Scientist: The site on this cystatin domain-containing protein mixes exposed hydrophobic side chains with charged groups and a glycine-containing loop. How does a binder cover the greasy parts while satisfying the polar ones?

The target sequence is: MATKQKTGGMNEPQKADDEVQGYVDQVKSSVEEAIGRKVEKFEAKLYASQLVNGINYFVKVDTGDGKFVHVRLHKTFQGEVTFNSCQDGKTETEELKYF

The starting design, a 92-residue minibinder, is: GFLDFRRFKTPRDAGDHLLYVAAIGEEDVSEEELRRYFRRVVRMARRDARREFLEKFRRRIERAERQYGAEGDPLAERRLRILKRAVEEELQ

Structure prediction before any mutation:
């Protein structure tokens, strides 16, 4: 029996803005810990979102030197941001997918 | 009611919750209740920022409509349509 789960799917990616940059900045230290290095550049380029209880964000972040990280974070409806996970070793053109 | 609006820091946060209620929420919410919630969300925005908020919120509603169209949830479709119409009325 299929359980009716009421979450939106990850929507189509769009250009990141200052709000999304602010969210990834809040989790930068967590990303650096997860990938095992400090990064000088941390620029959000694209993002997709998913309605849950709050919003999940999936963000393509430029870390410099042609290296990208895909970051997943959650924002509560009260604006609290929490790191979820990330995928290192991404390229500029690699598609942003649900993870 | 619906919510204690003191819990929301910004109109964006309240709008996110309203979208969740419309698109995903399990509550049986009437058109009148949705429109009342929507008006409260709009009033959180400064008067000089309301048009920009409404234009962004409309785009977010349209994205939600696309996400739920394939799922065939008639309540979500109805509630999102109500919100989109309310936004369009405010933008006139």
């Amino acid at each position: 029996m299929a359980t009716k789960q009421k979450t939106g799917g990850m929507n189509e990616p769009q250009k990141a803005d200052d709000e999304v940059q602010g969210y990834v900045d809040q989790v930068k230290s967590s990303v650096e810990e997860a990938i095992g290095r400090k990064v000088e550049k941390f620029e959000a380029k694209l993002y997709a979102s998913q309605l849950v209880n709050g919003i999940n964000y999936f963000v393509k972040v430029d870390t410099g030197d042609g290296k990208f990280v895909h970051v997943r974070l959650h924002k509560t409806f009260q604006g609290e941001v929490t790191f979820n996970s990330c995928q290192d070793g991404k390229t500029e053109t690699e598609e942003l997918k649900y993870f | 009611g619906f919510l204690d609006f003191r819990r929301f820091k910004t109109p964006r946060d309240a709008g996110d919750h309203l979208l969740y209620v419309a698109a995903i929420g399990e509550e049986d919410v009437s058109e009148e209740e949705l429109r009342r919630y929507f008006r409260r969300v709009v009033r959180m925005a400064r008067r000089d920022a309301r048009r920009e908020f409404l234009e962004k919120f409309r785009r977010r509603i349209e994205r939600a409509e696309r996400q739920y169209g394939a799922e065939g949830d008639p309540l979500a479709e109805r509630r999102l349509r109500i919100l989109k119409r309310a936004v369009e009325e405010e933008l006139q």

Colleague: Every structure and effect here comes from computational prediction, not measurement. The binder's first helix starts out lying across target L51, V52, I55 and F77, with salt bridges to target E19 and K75. Its third helix meets the target loop running from G8 to Q14.

Scientist: With Q67T and Y68F together in that third helix, would the binder hold the target more firmly?

Colleague: Yes, more firmly, by prediction. Binder Q67 hydrogen-bonds to the backbone of target G9 and touches target N11, while binder Y68 hydrogen-bonds to the backbone of target G8. The replacements give up those bonds and simply rest against the glycines. Close packing may suit this loop, though neither swap can be credited alone. Both carry forward.

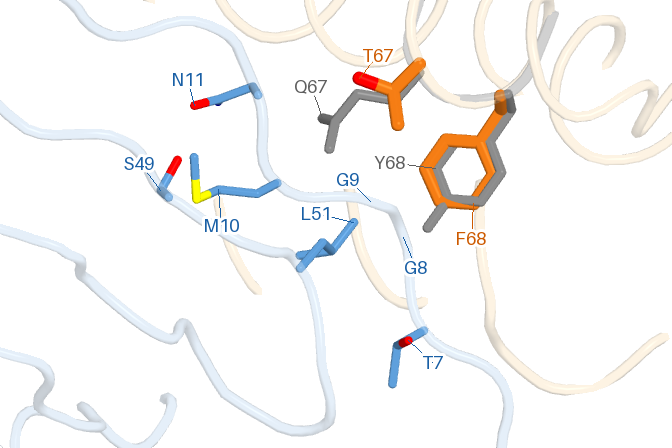
Binder swaps Q67T and Y68F beside target G8, G9 and N11, with old side chains gray, new ones orange and target residues blue. Each close-up shows one of several predicted models, with close polar atoms joined by dashes; the text follows the consensus of the predictions, so the two can differ.

Scientist: What is the verdict on L19M with I24S, in the first helix?

Colleague: Neutral in the prediction, so the best design so far stands. Binder position 19 only grazes target L51 either way. Binder S24 keeps isoleucine's contact with target K6 but loses target T7 and L51, while binder T67 gains contact with target N11. The losses and gains may offset each other.

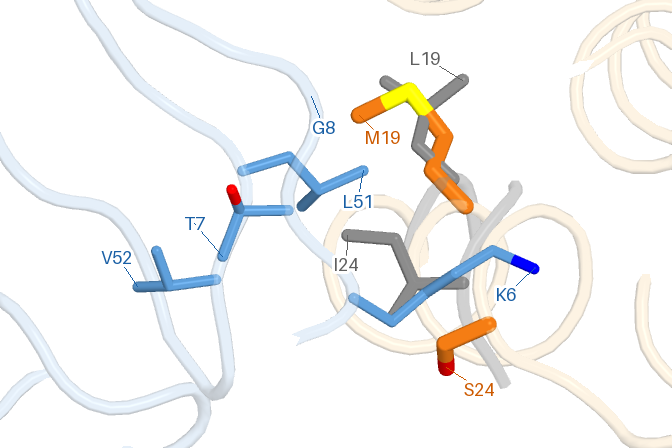
Binder swaps L19M and I24S near target K6, T7 and L51.

Scientist: Is D16Y, also in the first helix, harmful or helpful to the complex?

Colleague: Harmful, as modelled. Binder D16 lies against target I55 and F77 and forms a salt bridge with target K75. Tyrosine keeps the packing, reaches target L51 and hydrogen-bonds to target S49, but loses the charge pairing. These added contacts apparently fail to repay the costs of the exchange.

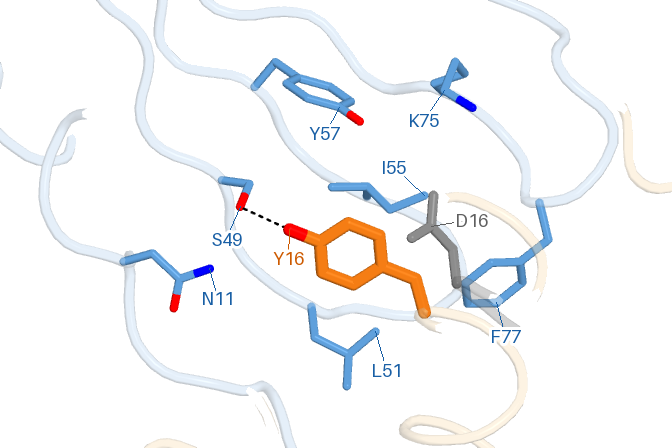
Binder swap D16Y among target S49, L51, I55, K75 and F77.

Scientist: Would Y20I give the binder a firmer hold?

Colleague: No, a far weaker one is predicted. From the first helix, binder Y20 spreads across target L51, V52, N53 and F77. The isoleucine variant has no reliable placement on the target, so its contacts are unknown. A short, branched side chain probably cannot cover what the broad ring does.

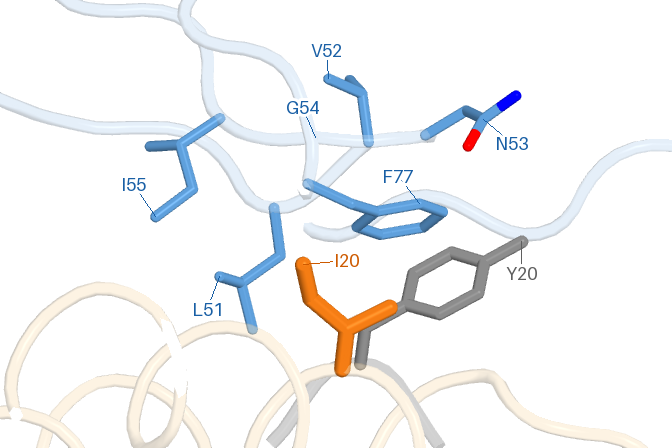
Binder swap Y20I facing target L51, V52, N53 and F77.

Scientist: And the verdict on Y20G?

Colleague: Strongly detrimental, by prediction, and again the bound arrangement is uncertain. Glycine removes the whole side chain that spans the target's L51 to N53 stretch and F77. It also tends to destabilize helices, but lost aromatic packing is the inference that fits isoleucine too.

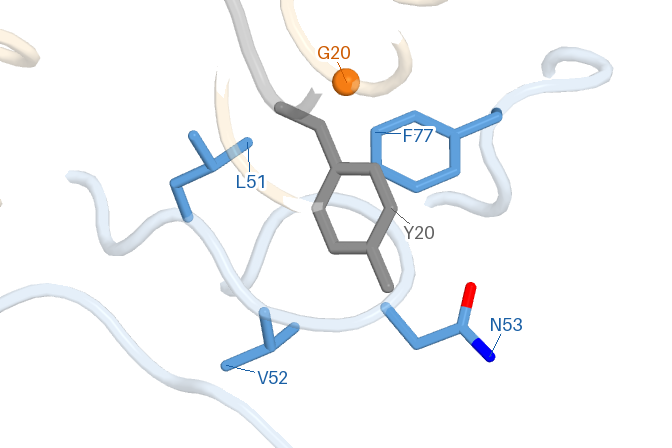
Binder swap Y20G with target L51, V52, N53 and F77.

Scientist: Does A23D, further along that helix, help or harm the complex?

Colleague: It is predicted to harm it greatly. The backbone of binder A23 hydrogen-bonds to target K6, whereas aspartate only brushes target K6 and G8. Binder F68 also loses target G8, despite gains between binder R12 and target D17, and binder I24 and target V52. A carboxylate without a good partner may unsettle the loop.

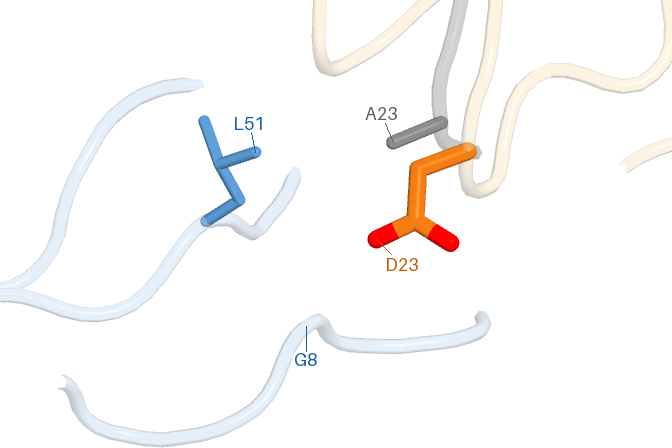
Binder swap A23D near target G8 and L51.

Scientist: With F8L, in the loop before the first helix, would the binder hold on more tightly?

Colleague: No, less tightly, as computed. Both phenylalanine and leucine sit against target F77, so the contacts alone do not explain the difference. Two aromatic rings may simply fit together better than a ring and a branched chain.

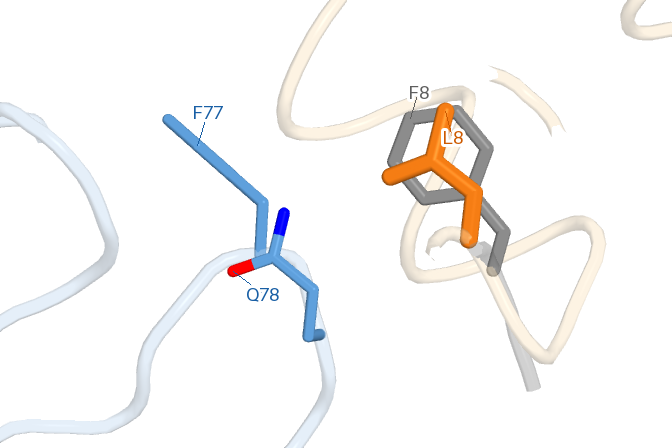
Binder swap F8L beside target F77 and Q78.

Scientist: What is the verdict on D13S?

Colleague: Very detrimental in the prediction. Binder D13, on the first helix, forms a salt bridge with target K75 and leans on target F77. Serine makes only glancing contact with those residues and target G79. Binder F68 picks up target K6, but that seems poor compensation for losing a well-placed negative charge.

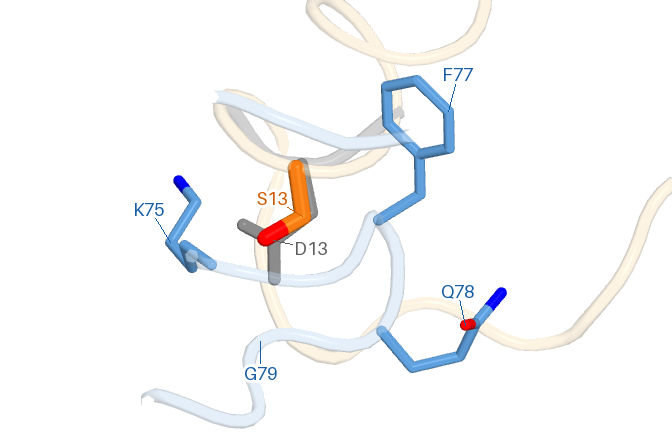
Binder swap D13S near target K75, F77 and G79.

Scientist: Is H17W harmful or helpful?

Colleague: Neither; the predicted effect is roughly neutral, and the swap is not kept. Either ring at this first-helix position meets target F77. A salt bridge also appears between binder K9 and target E80, yet the variant gains nothing clear. Histidine may already supply the useful ring surface.

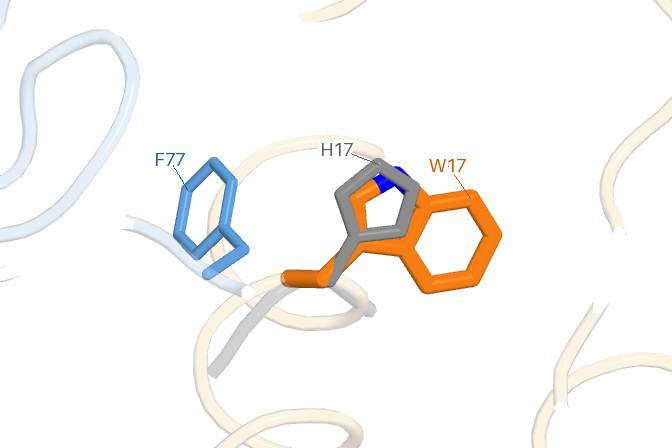
Binder swap H17W next to target F77.

Scientist: Would D16W make the binder grip more firmly?

Colleague: No, about as firmly as before, by prediction, so aspartate stays. Tryptophan loses the salt bridge to target K75, keeps target I55 and F77, and adds target L51, while binder F68 reaches target K6. That bridge therefore looks replaceable. The larger ring may repay its loss better than tyrosine does, although the contacts do not settle why.

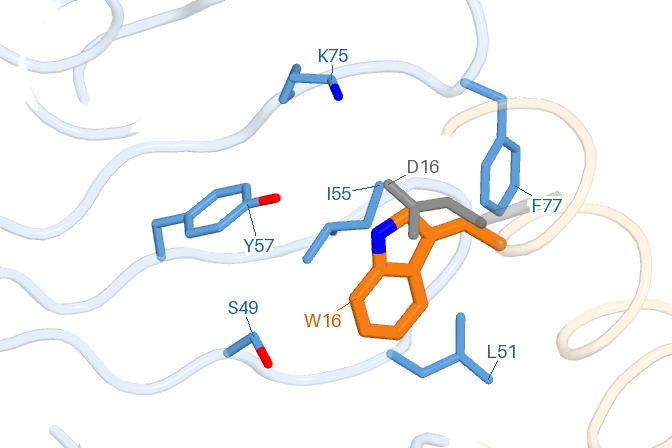
Binder swap D16W among target L51, I55, K75 and F77.

Scientist: Your verdict on R12T combined with R40A?

Colleague: Detrimental, as modelled. Binder R12, in the first helix, pairs with target E19 and hydrogen-bonds to target Y57. Threonine hardly reaches that glutamate, which pairs with binder R60 instead. Binder position 40, in the second helix, has no lasting target contact either way. The lost arginine contacts are a plausible cause, but the swaps cannot be separated here.

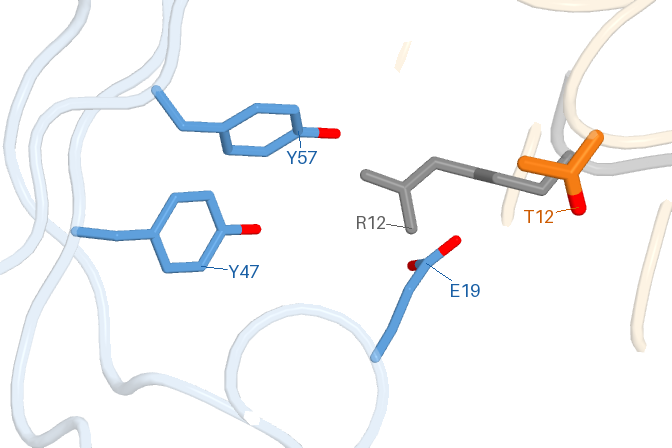
Binder swap R12T near target E19, Y47 and Y57.

Scientist: Is Y20L with F68I helpful or harmful to the complex?

Colleague: Very harmful, according to the prediction, with no trustworthy bound structure to inspect. The variant removes binder Y20's ring from the patch around target V52 and F77, and binder F68's ring from target G8. The other swaps at binder position 20 suggest that losing tyrosine could suffice, leaving the effect of F68I unknown.

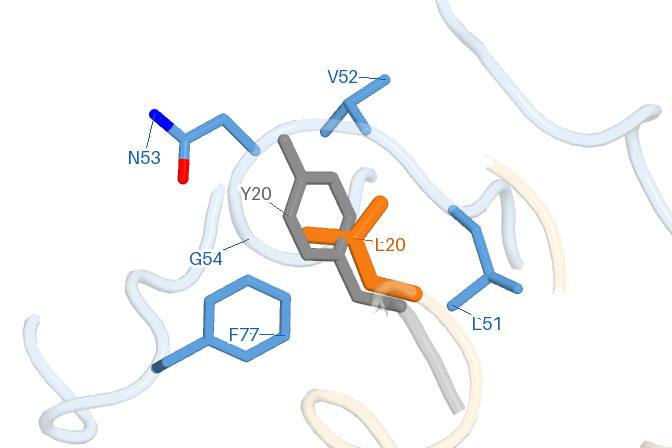
Binder swap Y20L facing target L51, V52, N53 and F77.

Scientist: With I24L in the first helix, would the hold be firmer?

Colleague: Yes, it is predicted to be firmer, and this becomes the best design so far. Leucine touches target K6, T7 and L51 just as isoleucine does, and binder A23 even loses its backbone hydrogen bond to target K6. The contacts leave the gain unexplained; leucine's shape or greater preference for helices may contribute.

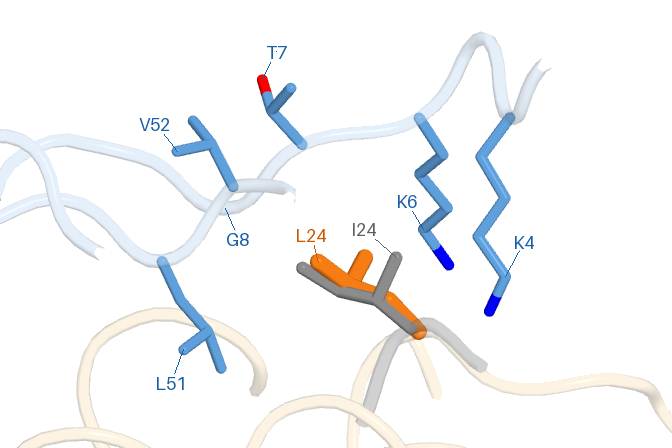
Binder swap I24L beside target K6, T7 and L51.

Scientist: What is the verdict on L24R at that same position?

Colleague: Strongly detrimental, as computed. Arginine trades leucine's packing against target K6, T7 and L51 for a hydrogen bond to the backbone of that L51. Binder D73 also loses its salt bridge with target K6. Since serine is tolerated here alongside L19M, bulk or positive charge near the lysine seems a likelier cause than lost packing alone.

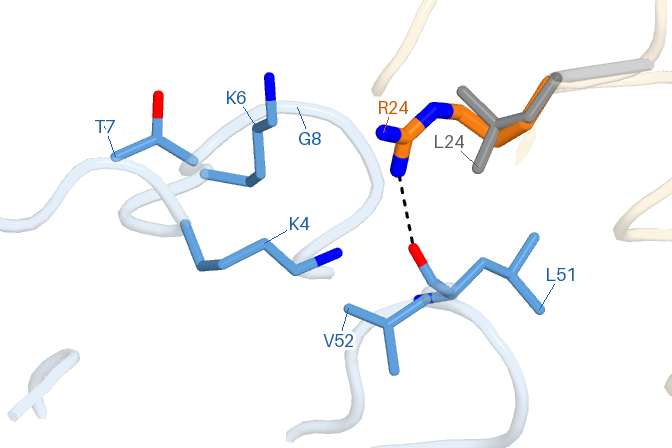
Binder swap L24R near target K4, K6, T7 and L51.

Scientist: Does A64E, in the third helix, harm or help?

Colleague: It helps in the prediction and is carried forward. Binder A64 makes no consistent target contact, while glutamate hydrogen-bonds to target N11 and lies against target L51. Binder T67 gains a hydrogen bond to target N11 too. Glutamate seems suited to this boundary, offering methylene groups to the leucine and a polar tip to the asparagine.

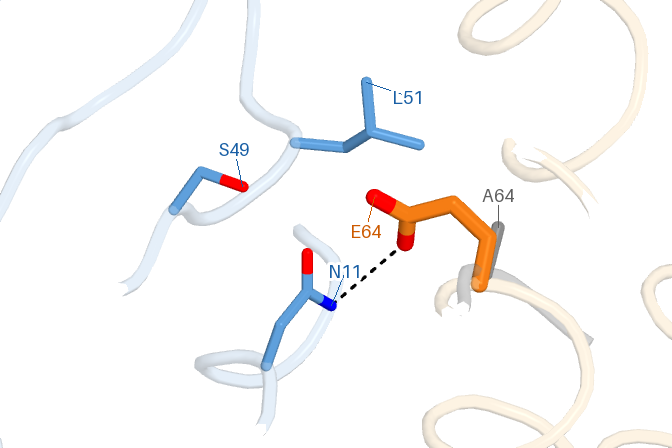
Binder swap A64E with target N11, S49 and L51.

Scientist: Would R12T together with D28N make the binder hold more firmly?

Colleague: No, the expected hold is about the same, and neither is kept. Threonine again gives up the bonds to target E19 and Y57, but also removes a positive charge near target K75. Binder K56 now pairs with target E19. Binder position 28, in a loop, has no stable target contact before or after. Binder R12 thus looks dispensable here; the different companion swap or the intervening changes could explain the contrast with the R40A variant.

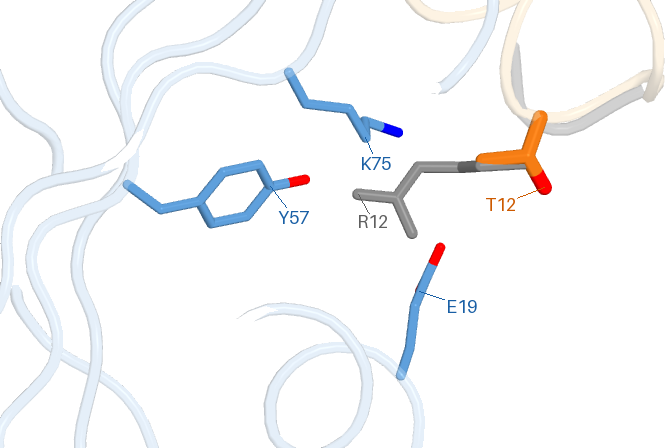
Binder swap R12T near target E19, Y57 and K75.

Scientist: And the verdict on R7K?

Colleague: Neutral, by prediction, so arginine stays. Both side chains at this binder loop position only skim target Q78. Keeping the charge at such a marginal contact probably changes little.

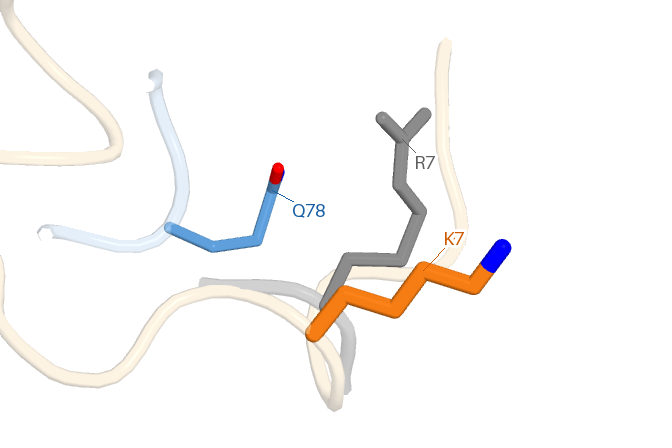
Binder swap R7K beside target Q78.

Scientist: Which design comes out best overall?

Colleague: The one carrying I24L, A64E, Q67T and Y68F. It is predicted to bind far better than the starting design, and its interface is modelled with confidence.

Its sequence is: GFLDFRRFKTPRDAGDHLLYVAALGEEDVSEEELRRYFRRVVRMARRDARREFLEKFRRRIEREERTFGAEGDPLAERRLRILKRAVEEELQ

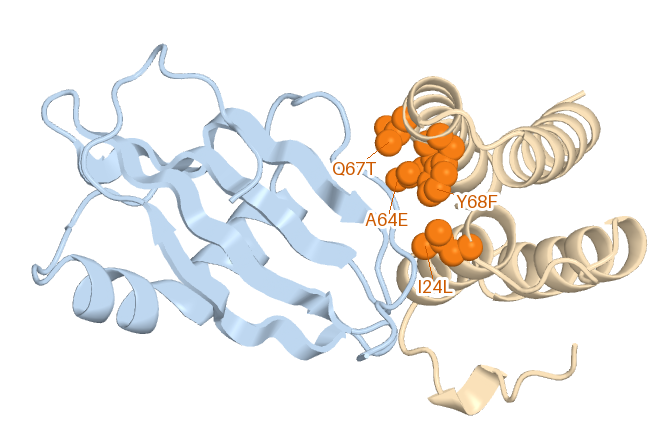
The whole final complex, with the target pale blue, the binder pale orange and side chains that differ from the start as orange spheres.

Scientist: So what does this target want from a binder?

Colleague: The predictions favor aromatic cover around target F77, above all from binder Y20, with support from binder F8. They also favor aspartate at binder position 13 to meet target K75, a small alanine at binder position 23, and leucine at binder position 24 against target K6, T7 and L51. On the third helix, they favor binder E64 reaching target N11 and L51, with the binder's T67 and F68 as a pair along the glycines.

Binder positions 7 and 17 tolerate similar side chains, position 16 accepts tryptophan but fares worse with tyrosine, and position 12 may depend on context. The binder changes to avoid most, on these predictions, are removing the ring at 20, dropping the acid at 13, and placing aspartate at 23 or arginine at 24.